# Side-chain requirements of a minibinder against a Corynebacterium IrrE-like protein

A surface that mixes exposed aromatic and aliphatic side chains with charged ones poses a problem of desolvation: a binder must displace water from the nonpolar groups without leaving buried charges unpaired. The largely helical site examined here, on the IrrE N-terminal-like domain-containing protein from Corynebacterium, presented such a mixture to an 87-residue minibinder.

Target sequence: MKTPSTNELISIAEAAGVRVTWHKGGPKGAWLPHERRISLRHGMDDAATRCTMAHELAHMWLEHPAPASDRQELQADRFAARLLISPVEYALAEQIYEARPQLIAAELGVTNEVLAIWRGMYERRTV

Starting binder sequence: MSDDSDSSSEFVKSAKKLLAKLQKKIKKAGNSEALDLLKKAMELLKELEEAEKNGDKGFDEDELIEIIVTILRIIKIILKILDEEED

Predicted starting complex, target first:
Amino acid sequence: MKTPSTNELISIAEAAGVRVTWHKGGPKGAWLPHERRISLRHGMDDAATRCTMAHELAHMWLEHPAPASDRQELQADRFAARLLISPVEYALAEQIYEARPQLIAAELGVTNEVLAIWRGMYERRTV
Amino acid sequence: MSDDSDSSSEFVKSAKKLLAKLQKKIKKAGNSEALDLLKKAMELLKELEEAEKNGDKGFDEDELIEIIVTILRIIKIILKILDEEED
């Protein structure tokens, strides 16, 4: 399965009755549970936007409060990594770029941080 | 804390509503692939619901996230199929 695009992630939120809006400046993203709204900062590159949207989608689906606890933020990070990176797509990227994580992250369209989280989860599971 | 469906089932409640809406659209479209995917998503949702009922103790949060993510990826595919059938 291919890595979800930002538009595909937005479609999931909208299908669930959550609005997605854009804001200027401030945090990369926000989950606003009282408004049933996710807001994304304008002007980020595609990888950052995709990862931010997946992170906020985690808060939405896991019904996190605003602000979320540190534990809930870690949950959201793990959720985003699992949502954005499939083992098949990772293995293909690794074949091409070997153990060059910056190139793998670029190929998958995610941030280095999200890739690192995923690798910690996935490699433990497969070994 | 085996409270009723209130807190542990918020994802389950939202997903059930969404899958019911998708079921209506899939039946109108007559798409067997989307229907099979819907059935898989409903089975996973039932597994999630049962897991939440049976075990806060030793419950693996990463396993729950994996089930939830799988359901969302299936929903993505269904939404794509339904969008393509608007022709």
């Amino acid at each position: 399965m291919k890595t979800p695009s930002t538009n595909e992630l937005i479609s999931i939120a909208e299908a669930a009755g959550v609005r997605v809006t854009w804001h200027k400046g401030g945090p990369k993203g926000a989950w606003l549970p009282h408004e049933r709204r996710i807001s994304l900062r304008h002007g980020m590159d595609d990888a950052a936007t995709r990862c931010t949207m997946a992170h906020e989608l985690a808060h939405m689906w896991l019904e996190h409060p605003a602000p979320a606890s540190d534990r809930q933020e870690l949950q959201a990070d793990r959720f985003a990594a699992r949502l954005l990176i499939s083992p098949v797509e990772y293995a293909l990227a690794e074949q091409i770029y070997e153990a060059r994580p910056q190139l793998i992250a670029a190929e998958l369209g995610v941030t280095n941080e999200v890739l690192a989280i995923w690798r910690g989860m996935y490699e433990r599971r497969t070994v | 804390m085996s409270d009723d469906s209130d807190s542990s089932s918020e994802f389950v409640k939202s997903a059930k509503k969404l899958l019911a809406k998708l079921q209506k659209k899939i039946k109108k479209a007559g798409n067997s692939e989307a229907l099979d995917l819907l059935k898989k998503a409903m089975e996973l949702l039932k597994e999630l619901e049962e897991a939440e009922k049976n075990g806060d103790k030793g419950f693996d949060e990463d396993e729950l996230i994996e089930i939830i993510v799988t359901i969302l990826r299936i929903i993505k595919i269904i939404l794509k199929i339904l969008d393509e059938e608007e022709d």

Every structure and binding outcome was computed, and none came from experiment. In the starting model, binder helix 1 lay against target Ala15, Trp61 and Glu63, while helix 3 ran from target Arg71, Arg78 and Arg82, across Phe79 and Leu83, to Pro4 and Ile12. Below, mutated positions belong to the binder and their contact partners to the target. Each mutant was compared with the parent, the best design at that point, and was carried forward only where stated.

(1) I77D replaced a helix 3 isoleucine that had no persistent contact with the target. The predicted effect on binding was favorable, and the mutation was carried forward. Asp77 also lacked a partner, but binder Arg73 gained a hydrogen bond to the Leu84 backbone and a salt bridge with Glu89. The benefit was presumably indirect.

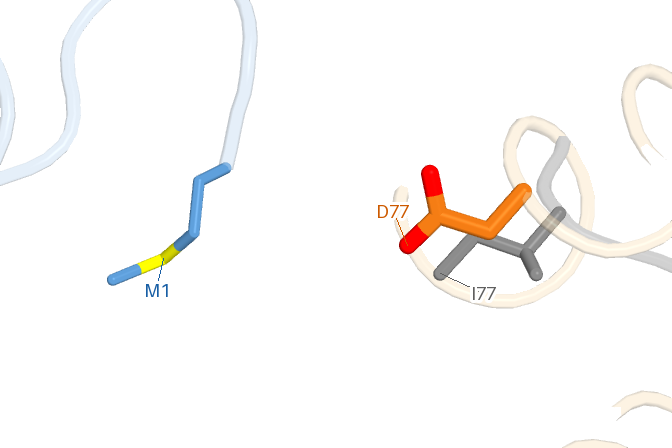
I77D near target Met1, with the old side chain in gray, the new one in orange and the target residue in blue. The close-ups each come from a single predicted structure, whose polar contacts are dashed; the description keeps to bonds found in a majority of the models.

(2) E61R reversed the charge of a helix 3 glutamate that was hydrogen-bonded to Gln75. The mutation was predicted to weaken binding. Arg61 lay close to target Arg71, suggesting electrostatic repulsion, and binder Arg73 lost its bond to Leu84.

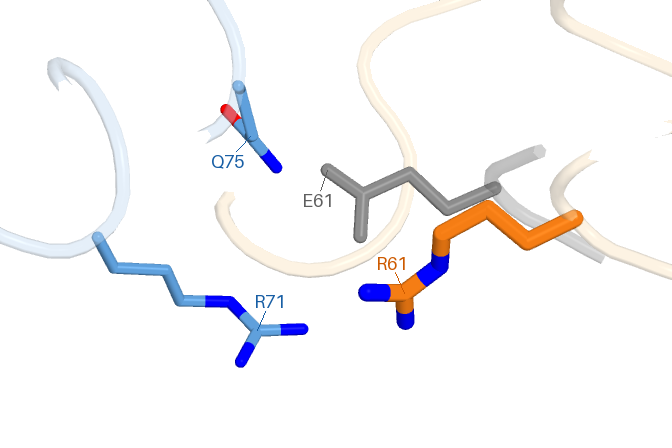
E61R with target Arg71 and Gln75.

(3) L79V shortened a leucine, late in helix 3, that rested against Ser11. Modelled affinity for the target fell. Val79 only grazed Ser11, probably because its shorter, β-branched side chain could not span the gap between the helices.

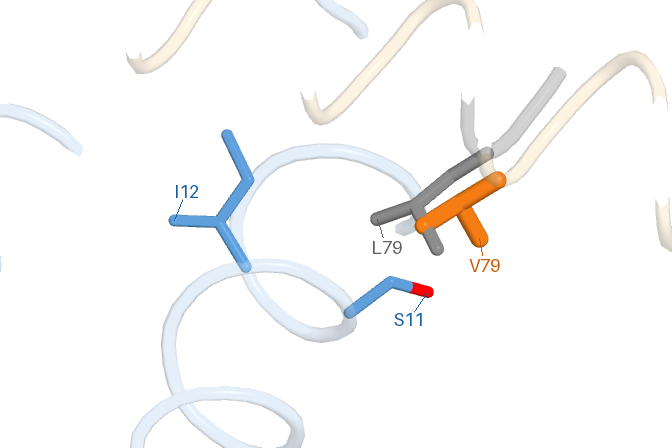
L79V with target Ser11 and Ile12.

(4) E66D removed one methylene from a helix 3 glutamate paired with Arg82. The mutant matched the parent in the predictions. Asp66 bridged both Arg82 and Arg125, while binder Arg73 lost its links to Leu84 and Glu89. Either acid seemed adequate beside this basic patch.

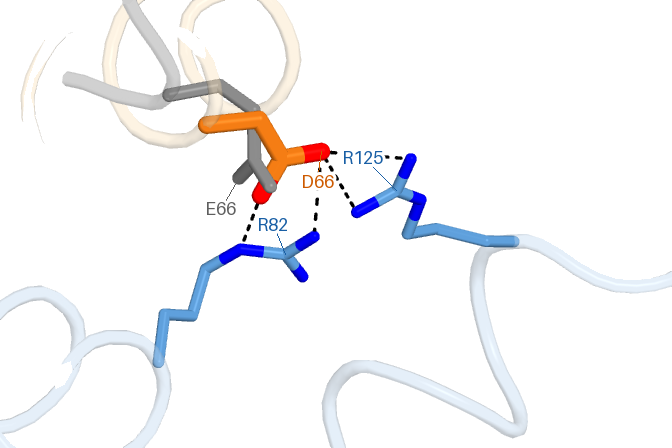
E66D with target Arg82 and Arg125.

(5) L79D put a carboxylate in place of the leucine that touched Ser11. This variant was a worse predicted binder than the parent. Asp79 made no lasting contact, and binder Arg73 lost its salt bridge with Glu89. A short, strongly hydrated side chain was probably a poor substitute for nonpolar packing.

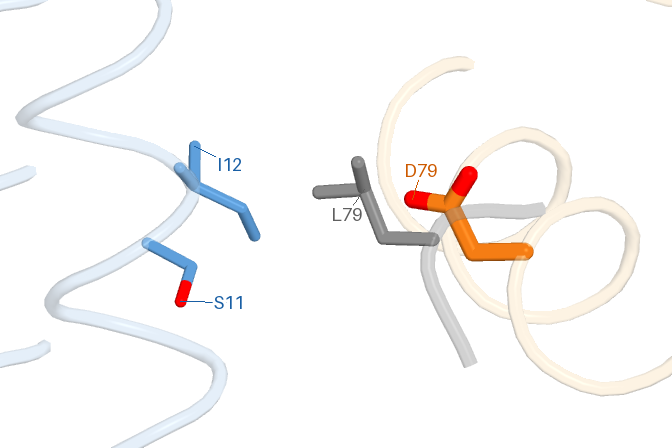
L79D with target Ser11 and Ile12.

(6) L79A reduced the same leucine, adjacent to Ser11, to a methyl side chain. The computed effect on binding was detrimental. Ala79 did not engage the target, and binder Arg73 lost its bond to Leu84. Because alanine is uncharged and favors helices, insufficient reach was the simplest explanation common to all three replacements.

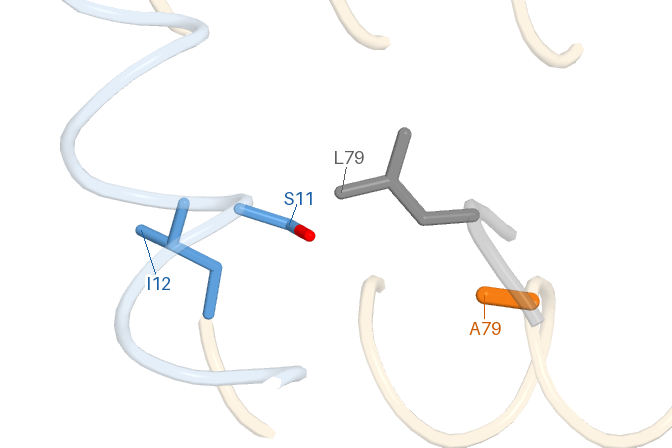
L79A with target Ser11 and Ile12.

(7) S7V, R73S and K76R were introduced together. Ser7 in helix 1 had brushed Trp61 and Leu62. In helix 3, Arg73 had bonded to the Leu83 and Leu84 backbones and paired with Glu89, and Lys76 had lain against Pro4, Glu8 and Ile12. The set weakened predicted binding. Val7 met Leu62, Ser73 scarcely reached Leu83, and Arg76 bonded to the Lys2 backbone but kept only Pro4 of its former partners. Reduced packing along helix 3 was a plausible cause, although no mutation was isolated.

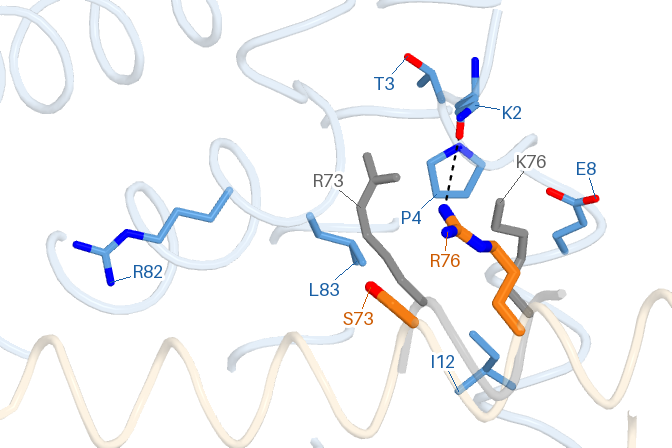
K76R and R73S with target residues including Lys2, Pro4, Glu8, Ile12 and Leu83.

(8) E10I, D62L and R73P removed three charges. Glu10 in helix 1 had touched target Glu63, Asp62 in helix 3 had paired with Arg78 and Arg82, and Arg73 had engaged Leu83, Leu84 and Glu89. Expected affinity declined. Ile10 still touched Glu63, Leu62 of the binder met Arg125, and Pro73 had no stable partner. The lost salt bridges and a helix-distorting proline may have outweighed the packing gained elsewhere, such as that of binder Leu18 against Ala16.

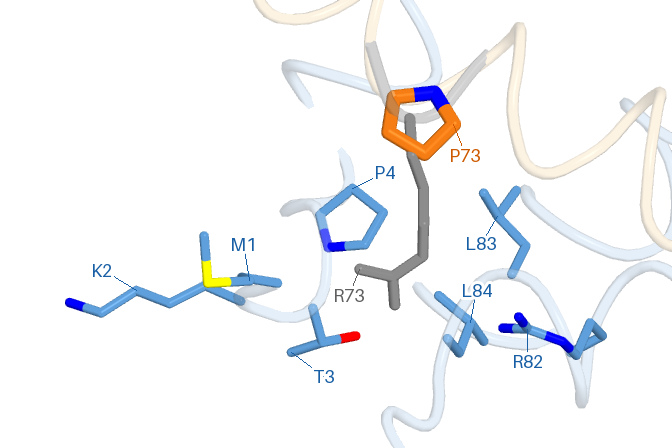
R73P with target residues including Pro4, Arg82, Leu83 and Leu84.

(9) E10Q, D62Y, L72F and I75E altered both contact helices. Glu10 had touched target Glu63, Asp62 had bridged Arg78 and Arg82, Leu72 had sat against Trp61 and Phe79, and Ile75 had lacked a regular partner. The mutant was computed to underperform the parent. The binder shifted on the target, with Phe72 now against Ile12, Tyr62 hardly reaching Arg78, and neither Gln10 nor Glu75 engaged. Extra bulk at the aromatic patch or the loss of the salt bridges could have displaced it.

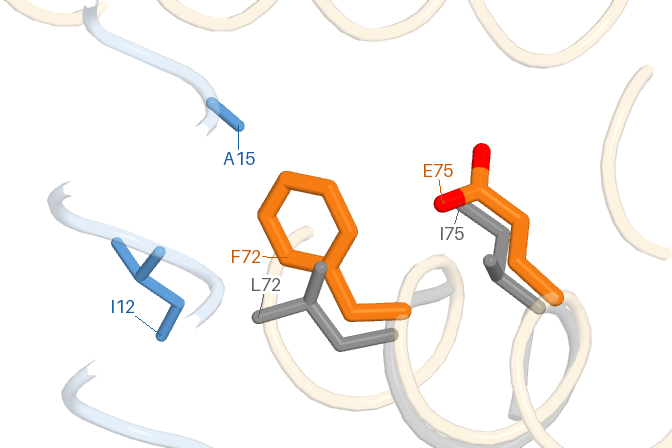
L72F and I75E with target Ile12 and Ala15, the old binder superimposed on the new pose.

(10) R73L exchanged the arginine that contacted Leu83, Leu84 and Glu89 for an aliphatic residue. The variant was a far better predicted binder and became the parent. Leu73 gave up the polar interactions and nestled against Pro4 and Leu83. It probably covered these nonpolar groups without the cost of desolvating a guanidinium, providing packing that serine and proline had not.

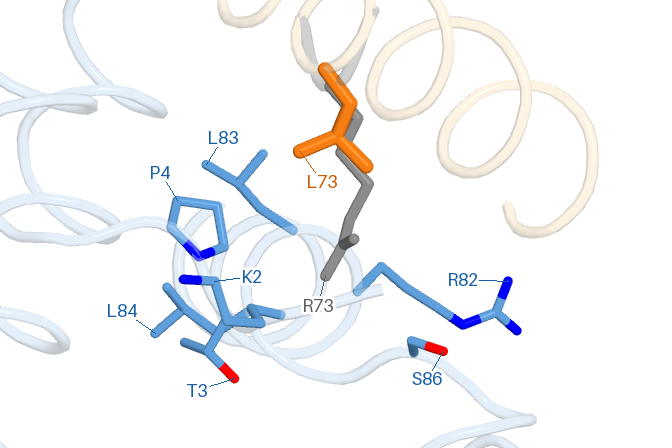
R73L with target residues including Pro4, Leu83 and Leu84.

(11) S14N, I65L and E66D changed a helix 1 serine against Trp61 and two helix 3 residues at Arg82, one packing and one ion-paired. Their modelled effect on binding was favorable, and all three were retained. Asn14 hydrogen-bonded to the Trp61 backbone and to target Glu63, Leu65 spread across Arg78, Phe79 and Arg82, and Asp66 added a bridge to Arg125. Since E66D alone had been neutral in an earlier parent, the other two mutations were the likelier contributors.

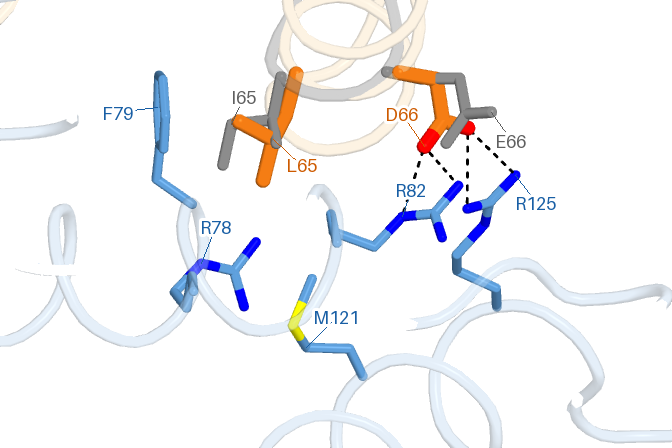
I65L and E66D with target Arg78, Phe79, Arg82, Met121 and Arg125.

(12) F11P, L18E, L65W and V69E replaced four nonpolar residues. In helix 1, Phe11 had contacted Trp61, and Leu18 both Ala15 and Trp61. In helix 3, Leu65 had covered Arg78, Phe79 and Arg82, and Val69 had met Arg82 and Leu83. The combination greatly weakened predicted binding. All four new residues still touched the target, including Glu18 at Trp61 and Glu69 at Phe79 and Leu83. Carboxylates against nonpolar surface, a helical proline or crowding by tryptophan could each have been responsible.

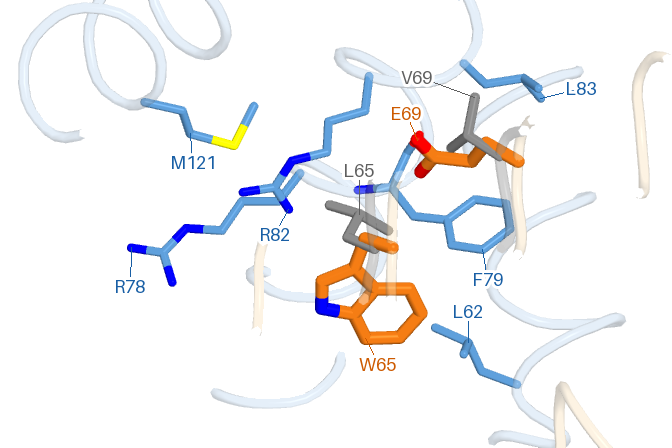
L65W and V69E with target Leu62, Arg78, Phe79, Arg82, Leu83 and Met121.

(13) E63D shortened a glutamate in binder helix 3 that had no consistent partner. Computed affinity remained about the same. Asp63 formed a salt bridge with Arg125, which perhaps added little because binder Asp66 already paired with that arginine.

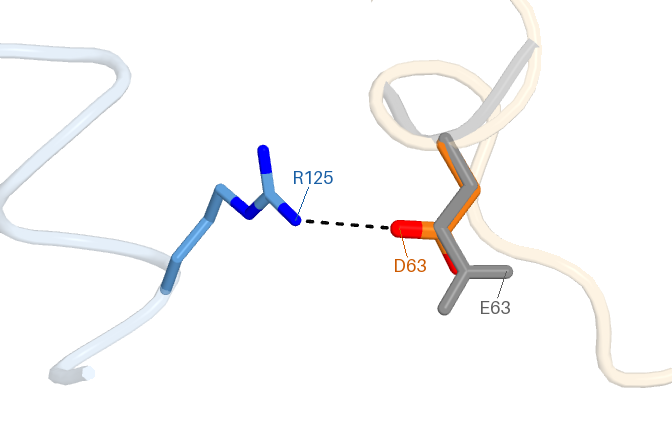
E63D with target Arg125.

(14) D6E, F11I and L79Y changed the unengaged Asp6 in helix 1, Phe11 against Trp61, and Leu79, which now contacted Ser11, Ile12 and Ala15. The mutant fell far below the parent in the predictions. Glu6 remained free, Ile11 touched Trp61 and Leu62, and Tyr79 kept only Ala15. Binder Leu65 also lost Arg82, and Lys76 lost Ile12. A poorly fitting tyrosine or the missing ring at position 11 may have mattered, but their effects could not be separated.

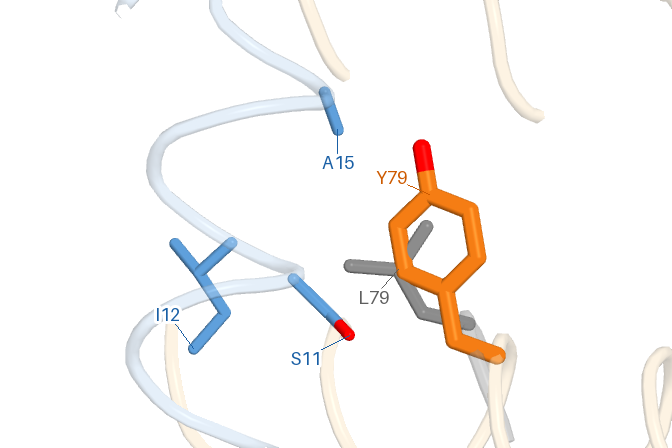
L79Y with target Ser11, Ile12 and Ala15.

(15) V69I enlarged the valine that lay against Arg82 and Leu83. The variant was predicted to be about as good a binder as the parent. Ile69 reached Phe79 as well, suggesting that there was room for another carbon but little to gain from it alone.

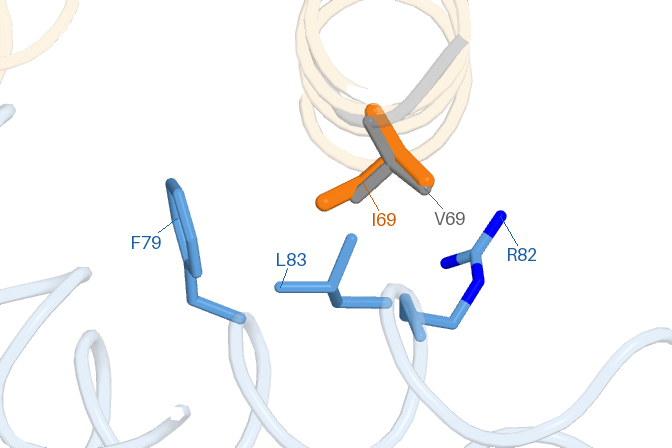
V69I with target Phe79, Arg82 and Leu83.

(16) S7A, E10G, I68Q and V69I were combined. Ser7 had made no sustained contact, Glu10 had touched target Leu62 and Glu63, Ile68 in helix 3 had met Phe79, and Val69 had met Arg82 and Leu83. The predicted effect on binding was favorable, and all four were carried forward. Ala7 and Gly10 only skimmed the target, while Gln68 and Ile69 both contacted Phe79. Binder Phe11 gained a backbone-to-backbone hydrogen bond with Trp61 and packing against Leu62 and Phe79, although Lys76 lost Ile12 and Leu79 lost Ser11. Smaller side chains may have let helix 1 settle closer, but no single mutation could be credited.

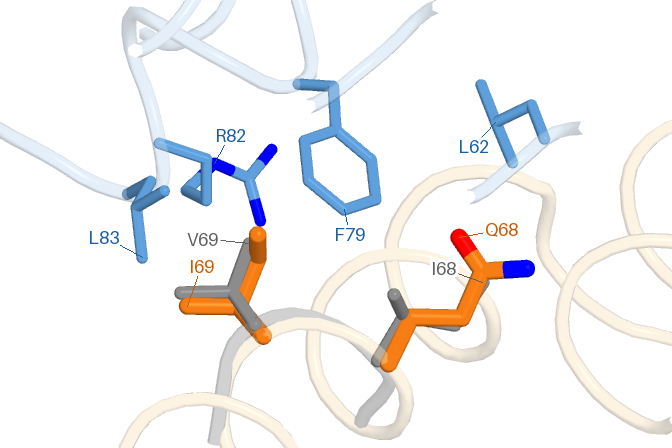
V69I and I68Q with target Leu62, Phe79, Arg82 and Leu83.

(17) S32K, L37D and L38F altered three helix 2 residues without regular target contacts. The set had no appreciable effect on modelled binding. The new residues also stayed off the interface, which may explain the tolerance, although binder Phe11 lost contact with Leu62, Gln68 with Phe79, and Ile75 with Trp61.

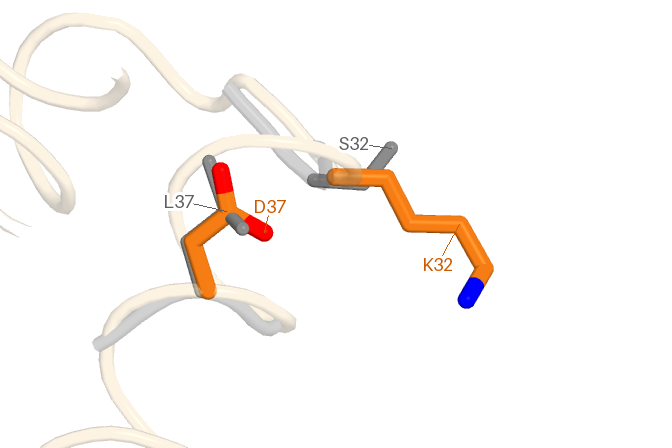
S32K and L37D, with no target residue near enough to be drawn.

(18) A15S, E63D and I74L changed binder Ala15, at the edge of Trp61, and two helix 3 residues, the unpartnered Glu63 and Ile74 beside Met1. Expected affinity was essentially unchanged. Ser15 hydrogen-bonded to Trp61, Asp63 paired with Arg125 and Leu74 kept Met1, while binder Ile75 lost Trp61. The new polar contacts may merely have repaid their desolvation cost.

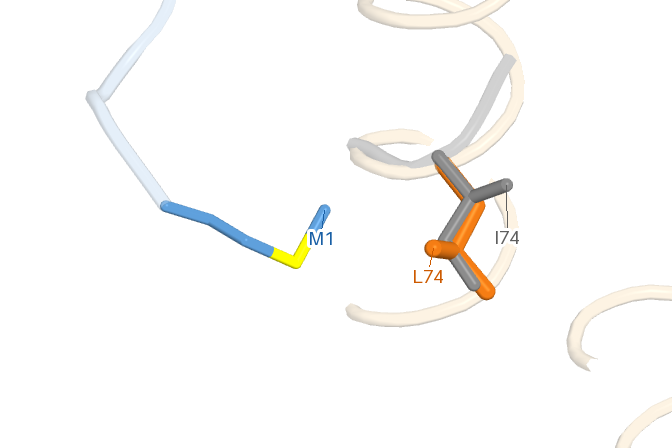
I74L with target Met1.

(19) F11L, L18M, D62S and Q68F spanned both contact helices. Phe11 had engaged Trp61, Leu62 and Phe79, and Leu18 had touched Ala15 and Trp61. Asp62 had bridged Arg78, Arg82 and Arg125, and Gln68 had rested on Phe79. This variant was a far worse predicted binder than the parent. Leu11 lost Phe79 and the backbone bond to Trp61, and Ser62 formed no salt bridges, whereas Met18 added Ala16 and Phe68 added Trp61. Binder Asn14 also lost its bond to the Met60 backbone. The added packing apparently could not offset the combined losses.

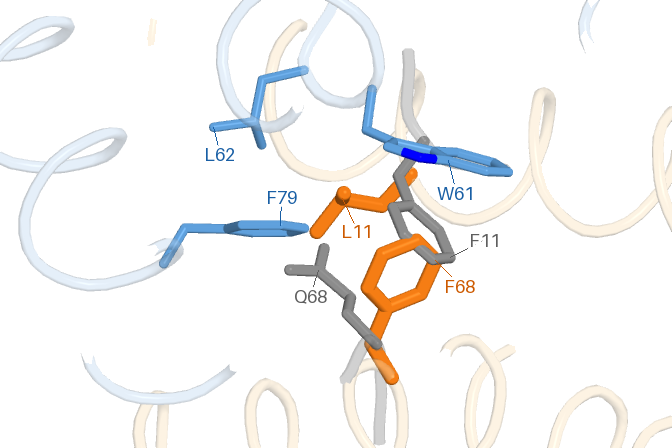
F11L and Q68F with target Trp61, Leu62 and Phe79.

The best design overall was mutant 16, which carried S7A, E10G, S14N, I65L, E66D, I68Q, V69I, R73L and I77D. It was predicted to bind far better than the starting design, and its interface was modelled with confidence.

Final binder sequence: MSDDSDASSGFVKNAKKLLAKLQKKIKKAGNSEALDLLKKAMELLKELEEAEKNGDKGFDEDELLDIQITILLIIKDILKILDEEED

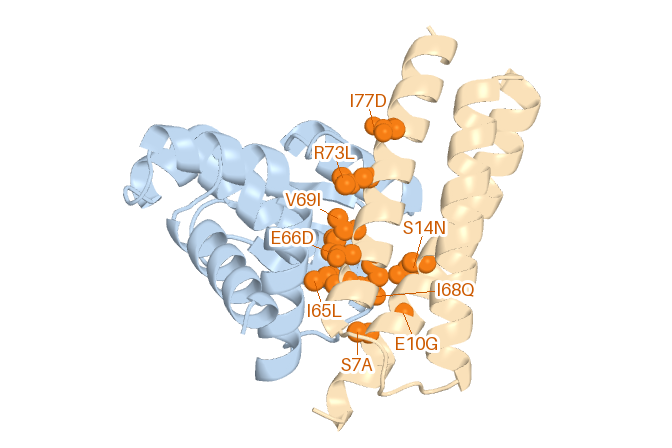
The final complex, with the target in pale blue, the binder in pale orange and side chains that differ from the start as orange spheres.

Taken together, the predictions favored an aliphatic face on binder helix 3, with Leu65, valine or isoleucine at 69, and Leu72 covering target Trp61, Phe79 and Leu83. The clearest single gain came from Leu73 against target Pro4 and Leu83. Leucine was also preferred at binder position 79, near target Ile12 and Ala15. Acidic residues at binder positions 61, 62 and 66 complemented target Arg71, Arg78, Arg82 and Arg125. On helix 1, the favored arrangement placed Phe11, the hydrogen-bonding Asn14 and Leu18 around target Trp61, with small residues at 7 and 10, although this evidence came only from combined mutations.

The predictions disfavored a positive charge at binder position 61 and shorter side chains at 79. They also disfavored combinations that removed Asp62 or Phe11, placed proline in a contact helix, or put carboxylates or larger aromatic rings on the aliphatic face. Additional salt bridges to target Arg125 brought no predicted gain on their own.